# A minibinder against a DUF1795 domain-containing protein

The binder covers a stretch of β-sheet on a DUF1795 domain-containing protein from Pseudomonadota. This surface mixes nonpolar and small polar side chains, bordered by loops and a helix bearing charged residues. All structures and binding effects described here are computed rather than measured.

Target sequence: MRYHFQEGHIEAPDHVTDRTVHLLAPTPGTGEMTVAISKDLLEAGETPPEFLQRQLGDLSRQVAKFSRGEVQPATLGAPEQKIGGSKFTVSYKQQGRMVHHVQSLFLLPDGRTVLNLTFSLPVPFTEEHLRQVDGVLASFVLRQ

Starting binder, 67 residues: DRRRRRFLYRQLQIMAANKARFDAEDGSGDSVRRAREQLRAYLSEIDALAASGDEEGLRALRRELLQ

Computed backbone of the complex, before any changes:
Amino acid sequence: MRYHFQEGHIEAPDHVTDRTVHLLAPTPGTGEMTVAISKDLLEAGETPPEFLQRQLGDLSRQVAKFSRGEVQPATLGAPEQKIGGSKFTVSYKQQGRMVHHVQSLFLLPDGRTVLNLTFSLPVPFTEEHLRQVDGVLASFVLRQ
Amino acid sequence: DRRRRRFLYRQLQIMAANKARFDAEDGSGDSVRRAREQLRAYLSEIDALAASGDEEGLRALRRELLQ
Repeated sequence: MRYHFQEGHIEAPDHVTDRTVHLLAPTPGTGEMTVAISKDLLEAGETPPEFLQRQLGDLSRQVAKFSRGEVQPATLGAPEQKIGGSKFTVSYKQQGRMVHHVQSLFLLPDGRTVLNLTFSLPVPFTEEHLRQVDGVLASFVLRQ
Repeated sequence: DRRRRRFLYRQLQIMAANKARFDAEDGSGDSVRRAREQLRAYLSEIDALAASGDEEGLRALRRELLQ
């Protein structure tokens, strides 16, 4: 199968799973958020809410002091090509400290691919941070 | 199953980045450099465990990163 990535494409074996995560880890001390971008496929008959429940259930069982904010509507891309989805805050304890995420997920036009964008900070997200998250999401352009 | 390994793989990458941030919180050049090297080592280990299908190894690494 033709597998596309940043620099081009290759003919890859047909029965493989793309496990790529694009991890944008900031230089420590800059105050920038970590950004992780990944894809999942919905299972046959699975809805985006069911996918979300499956993902969160795994995390909540593994971490201490798990907390999740309300699921809110989110938008990916510019107004003329926007894709609707969901976002929510998550917090949990890691290495004796609280970490904070904004997690977002978007069902792409193929009706099966879920695009995940997760933003991470060692402090709670302020209104300014949330505007930055929305700006990153709005900058998305679907290729091809 | 494969679905669980995908969530685990993604969680591990984020948790490794969080640890690097904590390890370099003083902002010194030495701490930043060591945290970057450690992050690279964790990401390499995650990839190796995932490539071999070693879910128990991935789960053990998650426990280490959360501790």

The binder has three helices, with helix 1 supplying most of the interface. Each trial makes substitutions in the running best and is compared with it. Substitutions carry forward only where stated.

## Helix 1 and the target's sheet and helix

Trial 1 makes Y9Q/L43F, and the variant is predicted to bind far worse. In the starting design, binder Y9 rests against target R19 and V21, while binder L43 meets target L23. Losing the tyrosine ring or crowding the sheet with phenylalanine could be responsible, but the variant has no reliable docked structure to check.

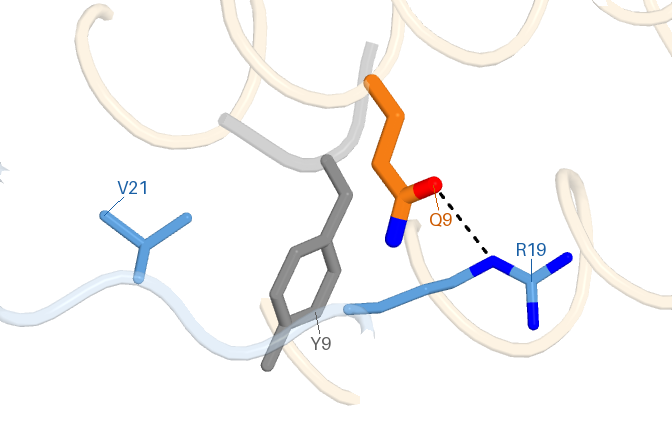
Y9Q beside target R19 and V21, with the old side chain gray, the new one orange and target residues blue. Only one of the repeated predictions is pictured each time, with dashes for its possible hydrogen bonds; only those that persist from model to model count as bonds in the text.

With F7S/Y9E, trial 2 is also predicted to bind far worse. Binder F7 normally lies against target F51, R54 and Q55, so two interface rings give way to polar groups together. Lost packing is a plausible cause, though the variant cannot be placed with confidence.

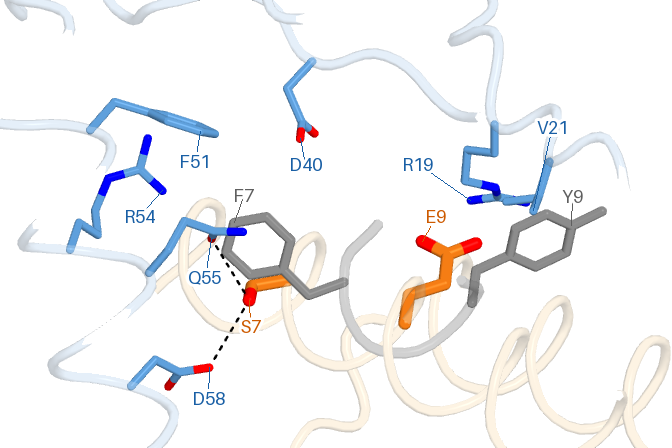
F7S/Y9E with target R19, V21, F51, R54 and Q55.

Trial 3 combines Y9Q/Q11K/N18Y/F22Y and is predicted to bind much worse. Beforehand, binder Q11 hydrogen-bonds to target D58, binder N18 to target Q94 and S120, and binder F22 covers the region around target R97. Tyrosine may be too large for the asparagine's site, but the new arrangement is uncertain and no substitution is isolated.

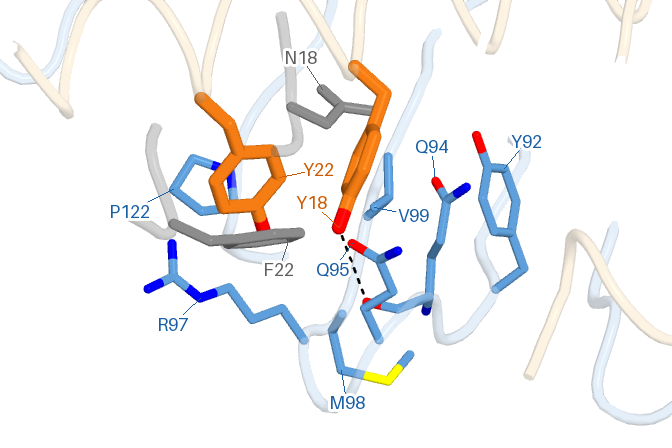
N18Y/F22Y near target Y92, Q94, R97 and V99.

R10K, in trial 4, leaves predicted binding about the same. The arginine hydrogen-bonds to target S38 and forms a salt bridge with target D40. Lysine keeps the contact with target V21 and bonds to target T118 instead, suggesting that either long, positive side chain can find a partner on this sheet.

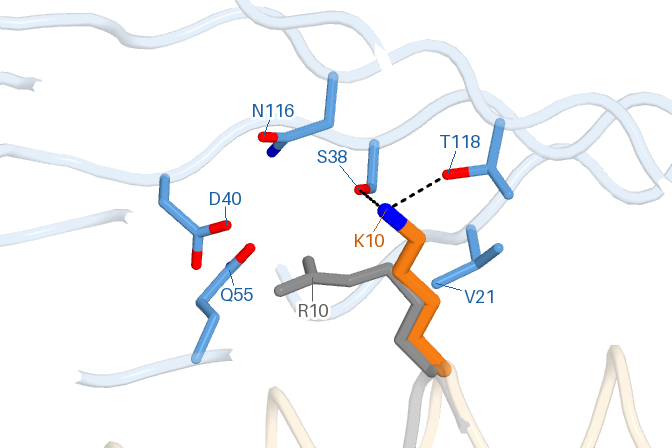
R10K among target V21, S38, D40 and T118.

Trial 5, R6H/F7N/Q11L/L66Q, is predicted to bind far worse. Binder H6 lacks the arginine's salt bridge to target D40, and binder N7 replaces aromatic packing with hydrogen bonds to target Q55 and D58. Binder L11 trades a hydrogen bond for contact with target Q62 and V63. Binder Q66 keeps a backbone bond but loses the leucine's packing against target V63, Y92 and Q94. The new contacts apparently cannot compensate.

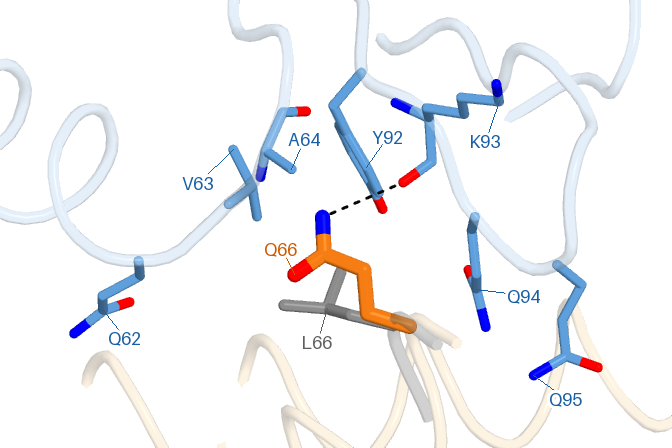
L66Q beside target V63, Y92, Q94 and Q95.

## The loops and charged rim

In trial 6, F7L/N18H/R21V/Q67N gives a design predicted to bind much worse. It removes the ring of binder F7, the amide of binder N18, and binder R21, which bonds to the backbone of target E32 and S120. Binder Q67 only grazes the target to begin with. Without a dependable model of the complex, the cause stays open.

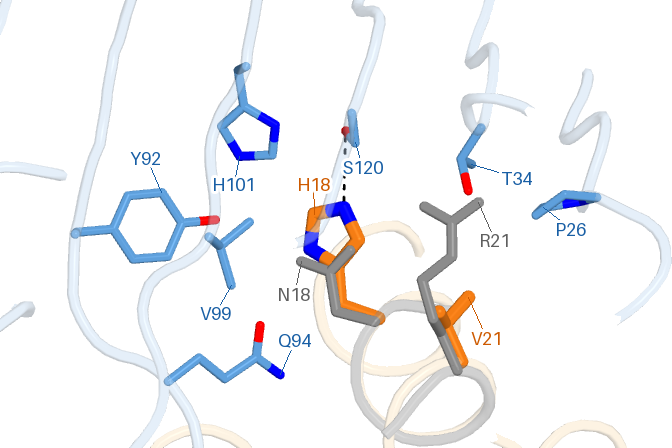
N18H/R21V with target P26, Q94, V99 and S120.

Trial 7 introduces R6D/E25A/R36E/R62M, with little change in predicted binding. Reversing the charge at binder position 6 switches its salt bridge from target D40 to target R19. Binder A25 and M62 give up bridges to target R97 and D58, while binder E36 settles against target P28. These rim charges seem adjustable, at least in combination.

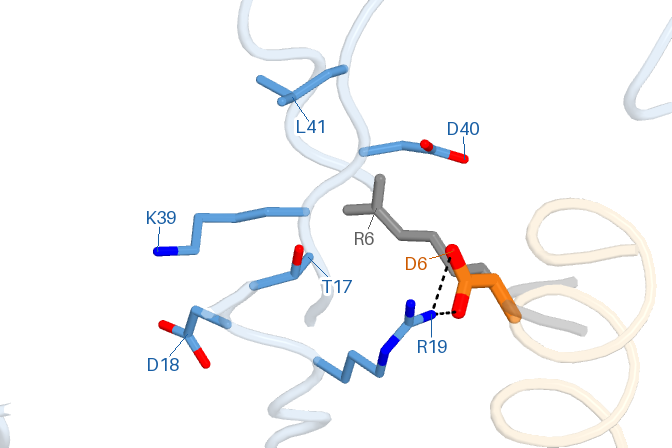
R6D near target R19, K39 and D40.

Trial 8 makes R21Q, which is predicted to bind better and joins the running best. The arginine's backbone bonds to target E32 and S120 disappear, and glutamine only brushes target P26 through G29 and P122. Those contacts do not explain the gain. A shorter, neutral side chain may let the binder settle differently, consistent with new contacts between binder Q13 and target L23, and binder A50 and target R19.

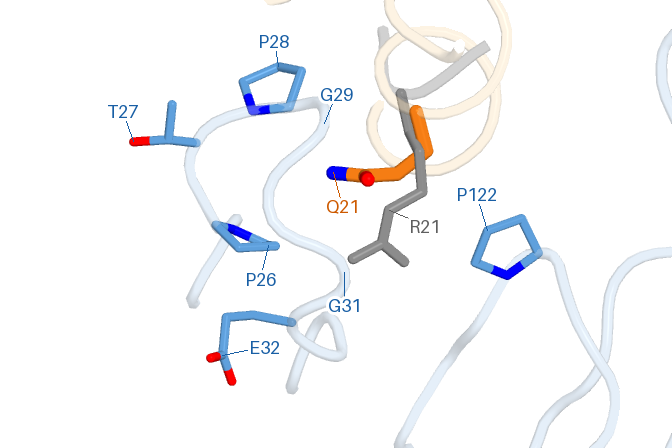
R21Q beside target P26, P28, G29, E32 and P122.

The F22V variant of trial 9 is predicted to bind about as well as the running best. Phenylalanine spans target Q94, Q95, R97, V99 and P122, whereas valine reaches only target R97. The broad aromatic contact appears dispensable, perhaps offset by new packing of binder I14 against target H101.

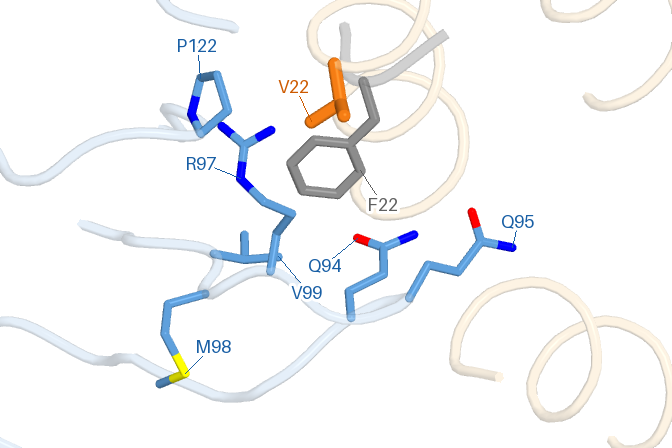
F22V facing target Q94, Q95, R97, V99 and P122.

Predicted binding also holds steady with R2Y/Q67Y in trial 10. Binder Y2 lies against target T17 and R19, replacing a hydrogen bond to the threonine. At the binder's other end, position 67 swaps a bond with target Q95 for one with the backbone of target Q62. Both ends seem to have room for a ring.

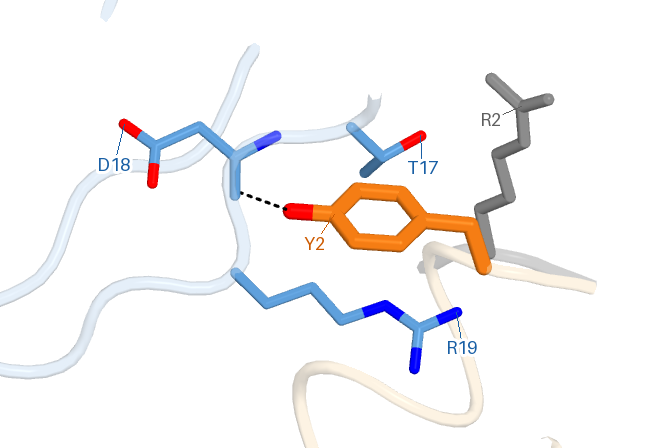
R2Y beside target T17, D18 and R19.

## The central sheet and its flanks

Trial 11 pairs Y9K/R10K and is predicted to bind about the same. Binder K9 loses the tyrosine's contact with target V21, but binder K10 lies along target V21 and A36. A ring at position 9 therefore looks optional, and its loss alone is unlikely to explain trials 1 to 3.

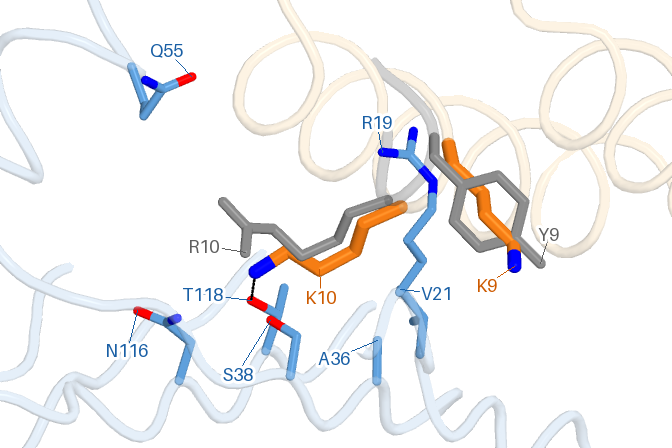
Y9K/R10K with target R19, V21, A36 and S38.

R10H/M15S/Q21V/F22V, in trial 12, is predicted to bind far worse. No trustworthy placement emerges. Since F22V is tolerated alone, suspicion falls on the other substitutions or the combination. Histidine lacks the reach and dependable charge that binder R10 offers target D40, and serine is too short to cover target Y92 as binder M15 does.

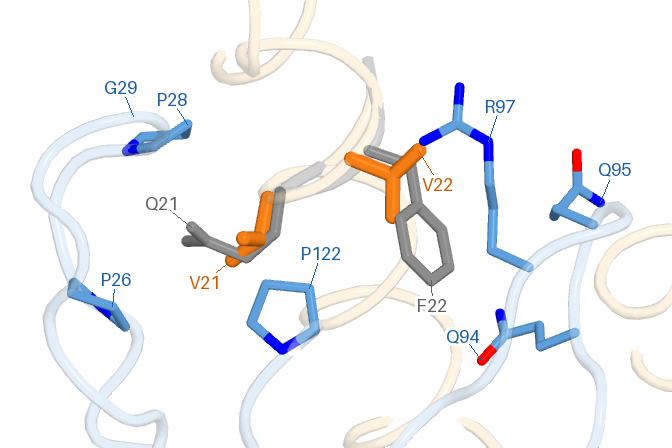
Q21V/F22V laid onto the earlier design's pose, near target P28, Q95, R97 and P122.

Trial 13 makes Q11Y/R62N, and the result is predicted to bind much worse. Both original side chains engage target D58, through a hydrogen bond and a salt bridge respectively. Binder Y11 instead presses against target L59 and Q103, and binder N62 bonds to the backbone of target Q62. The binder shifts, taking its F7 off target F51 and R54, possibly to accommodate the bulky tyrosine.

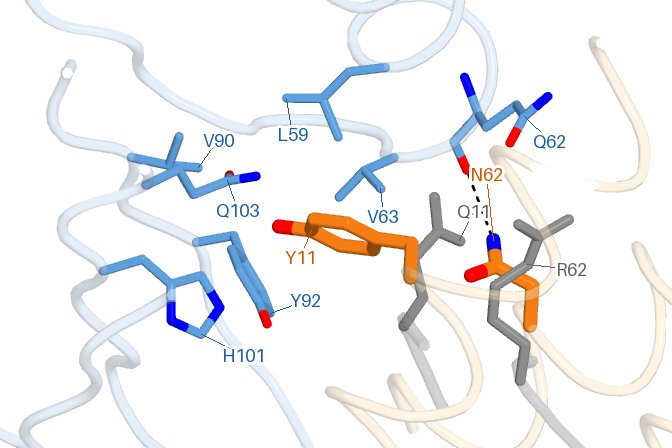
Q11Y/R62N among target L59, Q62 and Q103.

With R5P/R10T/I14K/Q67R, trial 14 is predicted to bind far worse. Binder T10 loses the arginine's bonds to target S38 and D40. Binder K14 hydrogen-bonds to target T118 but gives up the isoleucine's contact with target A36. Burying a charge there could be costly, and proline may also disturb helix 1.

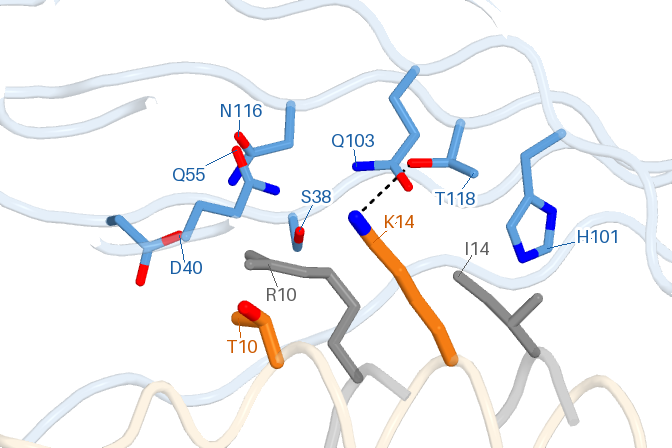
R10T/I14K over target S38, D40, H101 and T118.

Trial 15, I14S/A24T/A50Y/Q67N, is likewise predicted to bind far worse. Serine removes the nonpolar bulk that binder I14 sets against target A36 and T118, while larger residues replace the alanines beside target P28 and R19. Either a cavity or crowding could matter, but the modelled complex is too uncertain to tell.

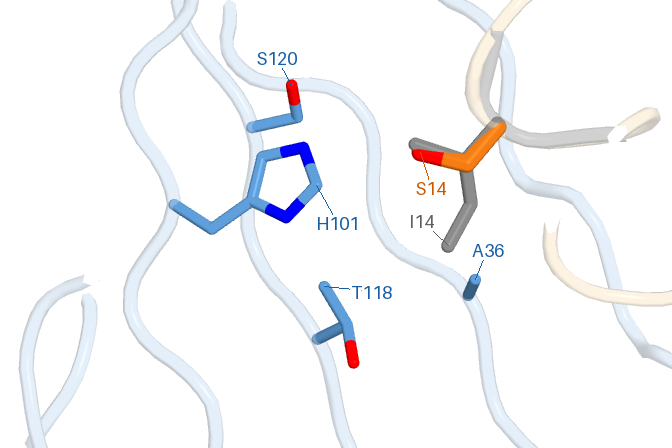
I14S laid onto the earlier design's pose, with target A36, H101, T118 and S120.

In trial 16, R2Q/Q13Y is predicted to bind better, and both substitutions carry forward. Binder Q2 loses the arginine's hydrogen bond to target T17. Binder Y13 touches target V21 and L23, as the glutamine does, but its ring probably covers this nonpolar patch more fully. That is the likelier source of the gain, although neither substitution is tested alone.

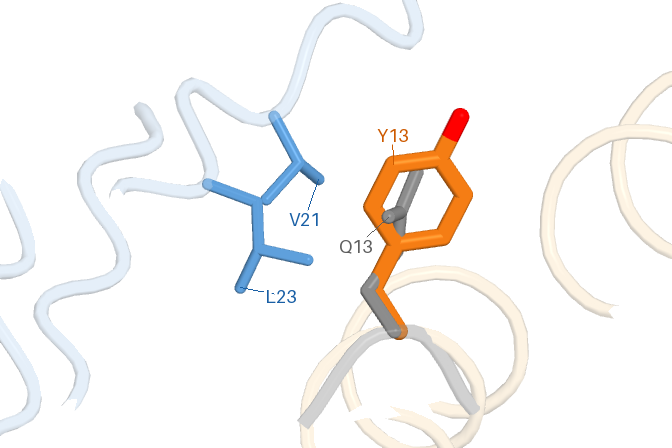
Q13Y against target V21 and L23.

## The loops at either end of helix 1

Trial 17 brings Y9L/Q21N/L65Y/Q67I and is predicted to bind much worse. Binder L9 only skims target R19 and V21, where the tyrosine makes firm contact. Binder Q21 by now rests on target P28 and bonds to the backbone of target G29, and the shorter asparagine keeps only the bond. Binder Y65 loses a backbone bond to target Q95. Several small losses may add up.

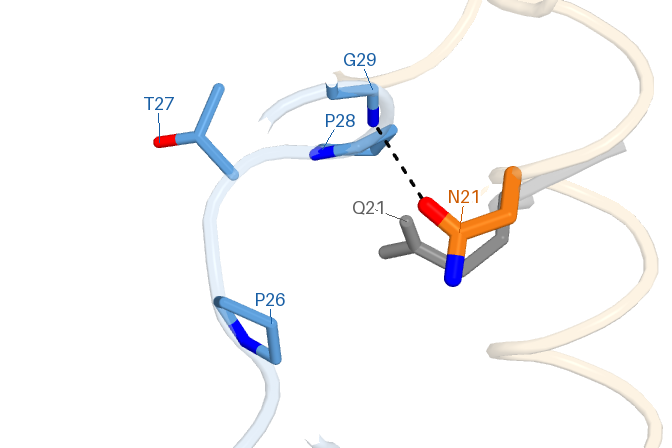
Q21N beside target P26, T27, P28 and G29.

The M15S/Q21Y variant of trial 18 is predicted to bind far worse. Binder S15 retains a backbone bond to target Q94 but loses the methionine's packing there and on target Y92. Binder Y21 leaves target P28 and G29 for target P26, E32 and P122. Both designs containing M15S fare poorly, but both also alter position 21, so the effects cannot be separated.

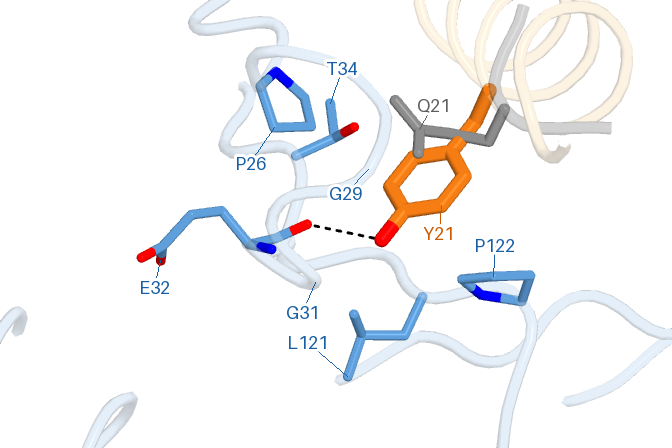
Q21Y near target P26, G29, E32 and P122.

Trial 19 combines R6D/Y9R/Q11E/F22I, is predicted to bind better, and becomes the running best. Binder D6 replaces a now loosely engaged arginine and forms a salt bridge with target R19, while binder R9 trades ring packing for a bond to that residue's backbone. Binder E11 keeps the glutamine's current contact with target L59, despite the like charge of nearby target D58. Binder I22 still covers target Q95, R97 and P122. Pairing with target R19 may help, but the same bridge accompanies no net gain in trial 7.

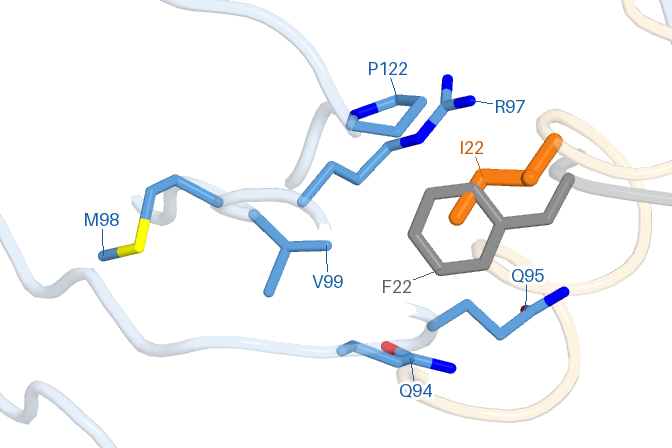
F22I facing target Q95, R97, V99 and P122.

## The whole interface

The overall best design is that of trial 19. It carries R2Q/R6D/Y9R/Q11E/Q13Y/R21Q/F22I and is predicted to bind far better than the start.

Final binder: DQRRRDFLRRELYIMAANKAQIDAEDGSGDSVRRAREQLRAYLSEIDALAASGDEEGLRALRRELLQ

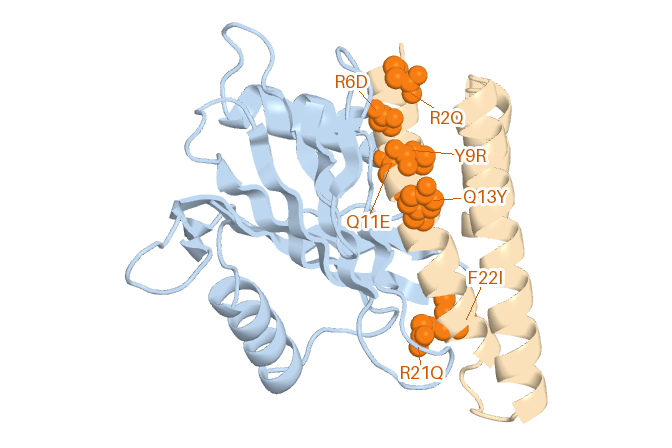
The final complex, with the target pale blue, the binder pale orange and side chains that differ from the start as orange spheres.

The predictions favor nonpolar packing along the interface: binder F7 on the target's helix, binder Y13 over target V21 and L23, binder I14 on target A36 and T118, and binder M15 and L66 against target Y92 and Q94. Support for these comes from combined substitutions, so their individual weights are uncertain.

Among polar binder positions, the predictions favor arginine or lysine at 10 and glutamine at 21, the one gain isolated by a single substitution. In the final model that glutamine bonds to the backbone of the loop around target P28, and binder N18 keeps its bond to target S120. Aspartate at binder position 6 suits target R19, while positions 2, 9, 22 and 67 accept some variety.

The binder changes to avoid, judging from combinations predicted to bind worse, are small polar residues at 7, 14 or 15, a charge at 14, glutamine at 66, shorter side chains at 10, and aromatic rings at 11, 18 or 21.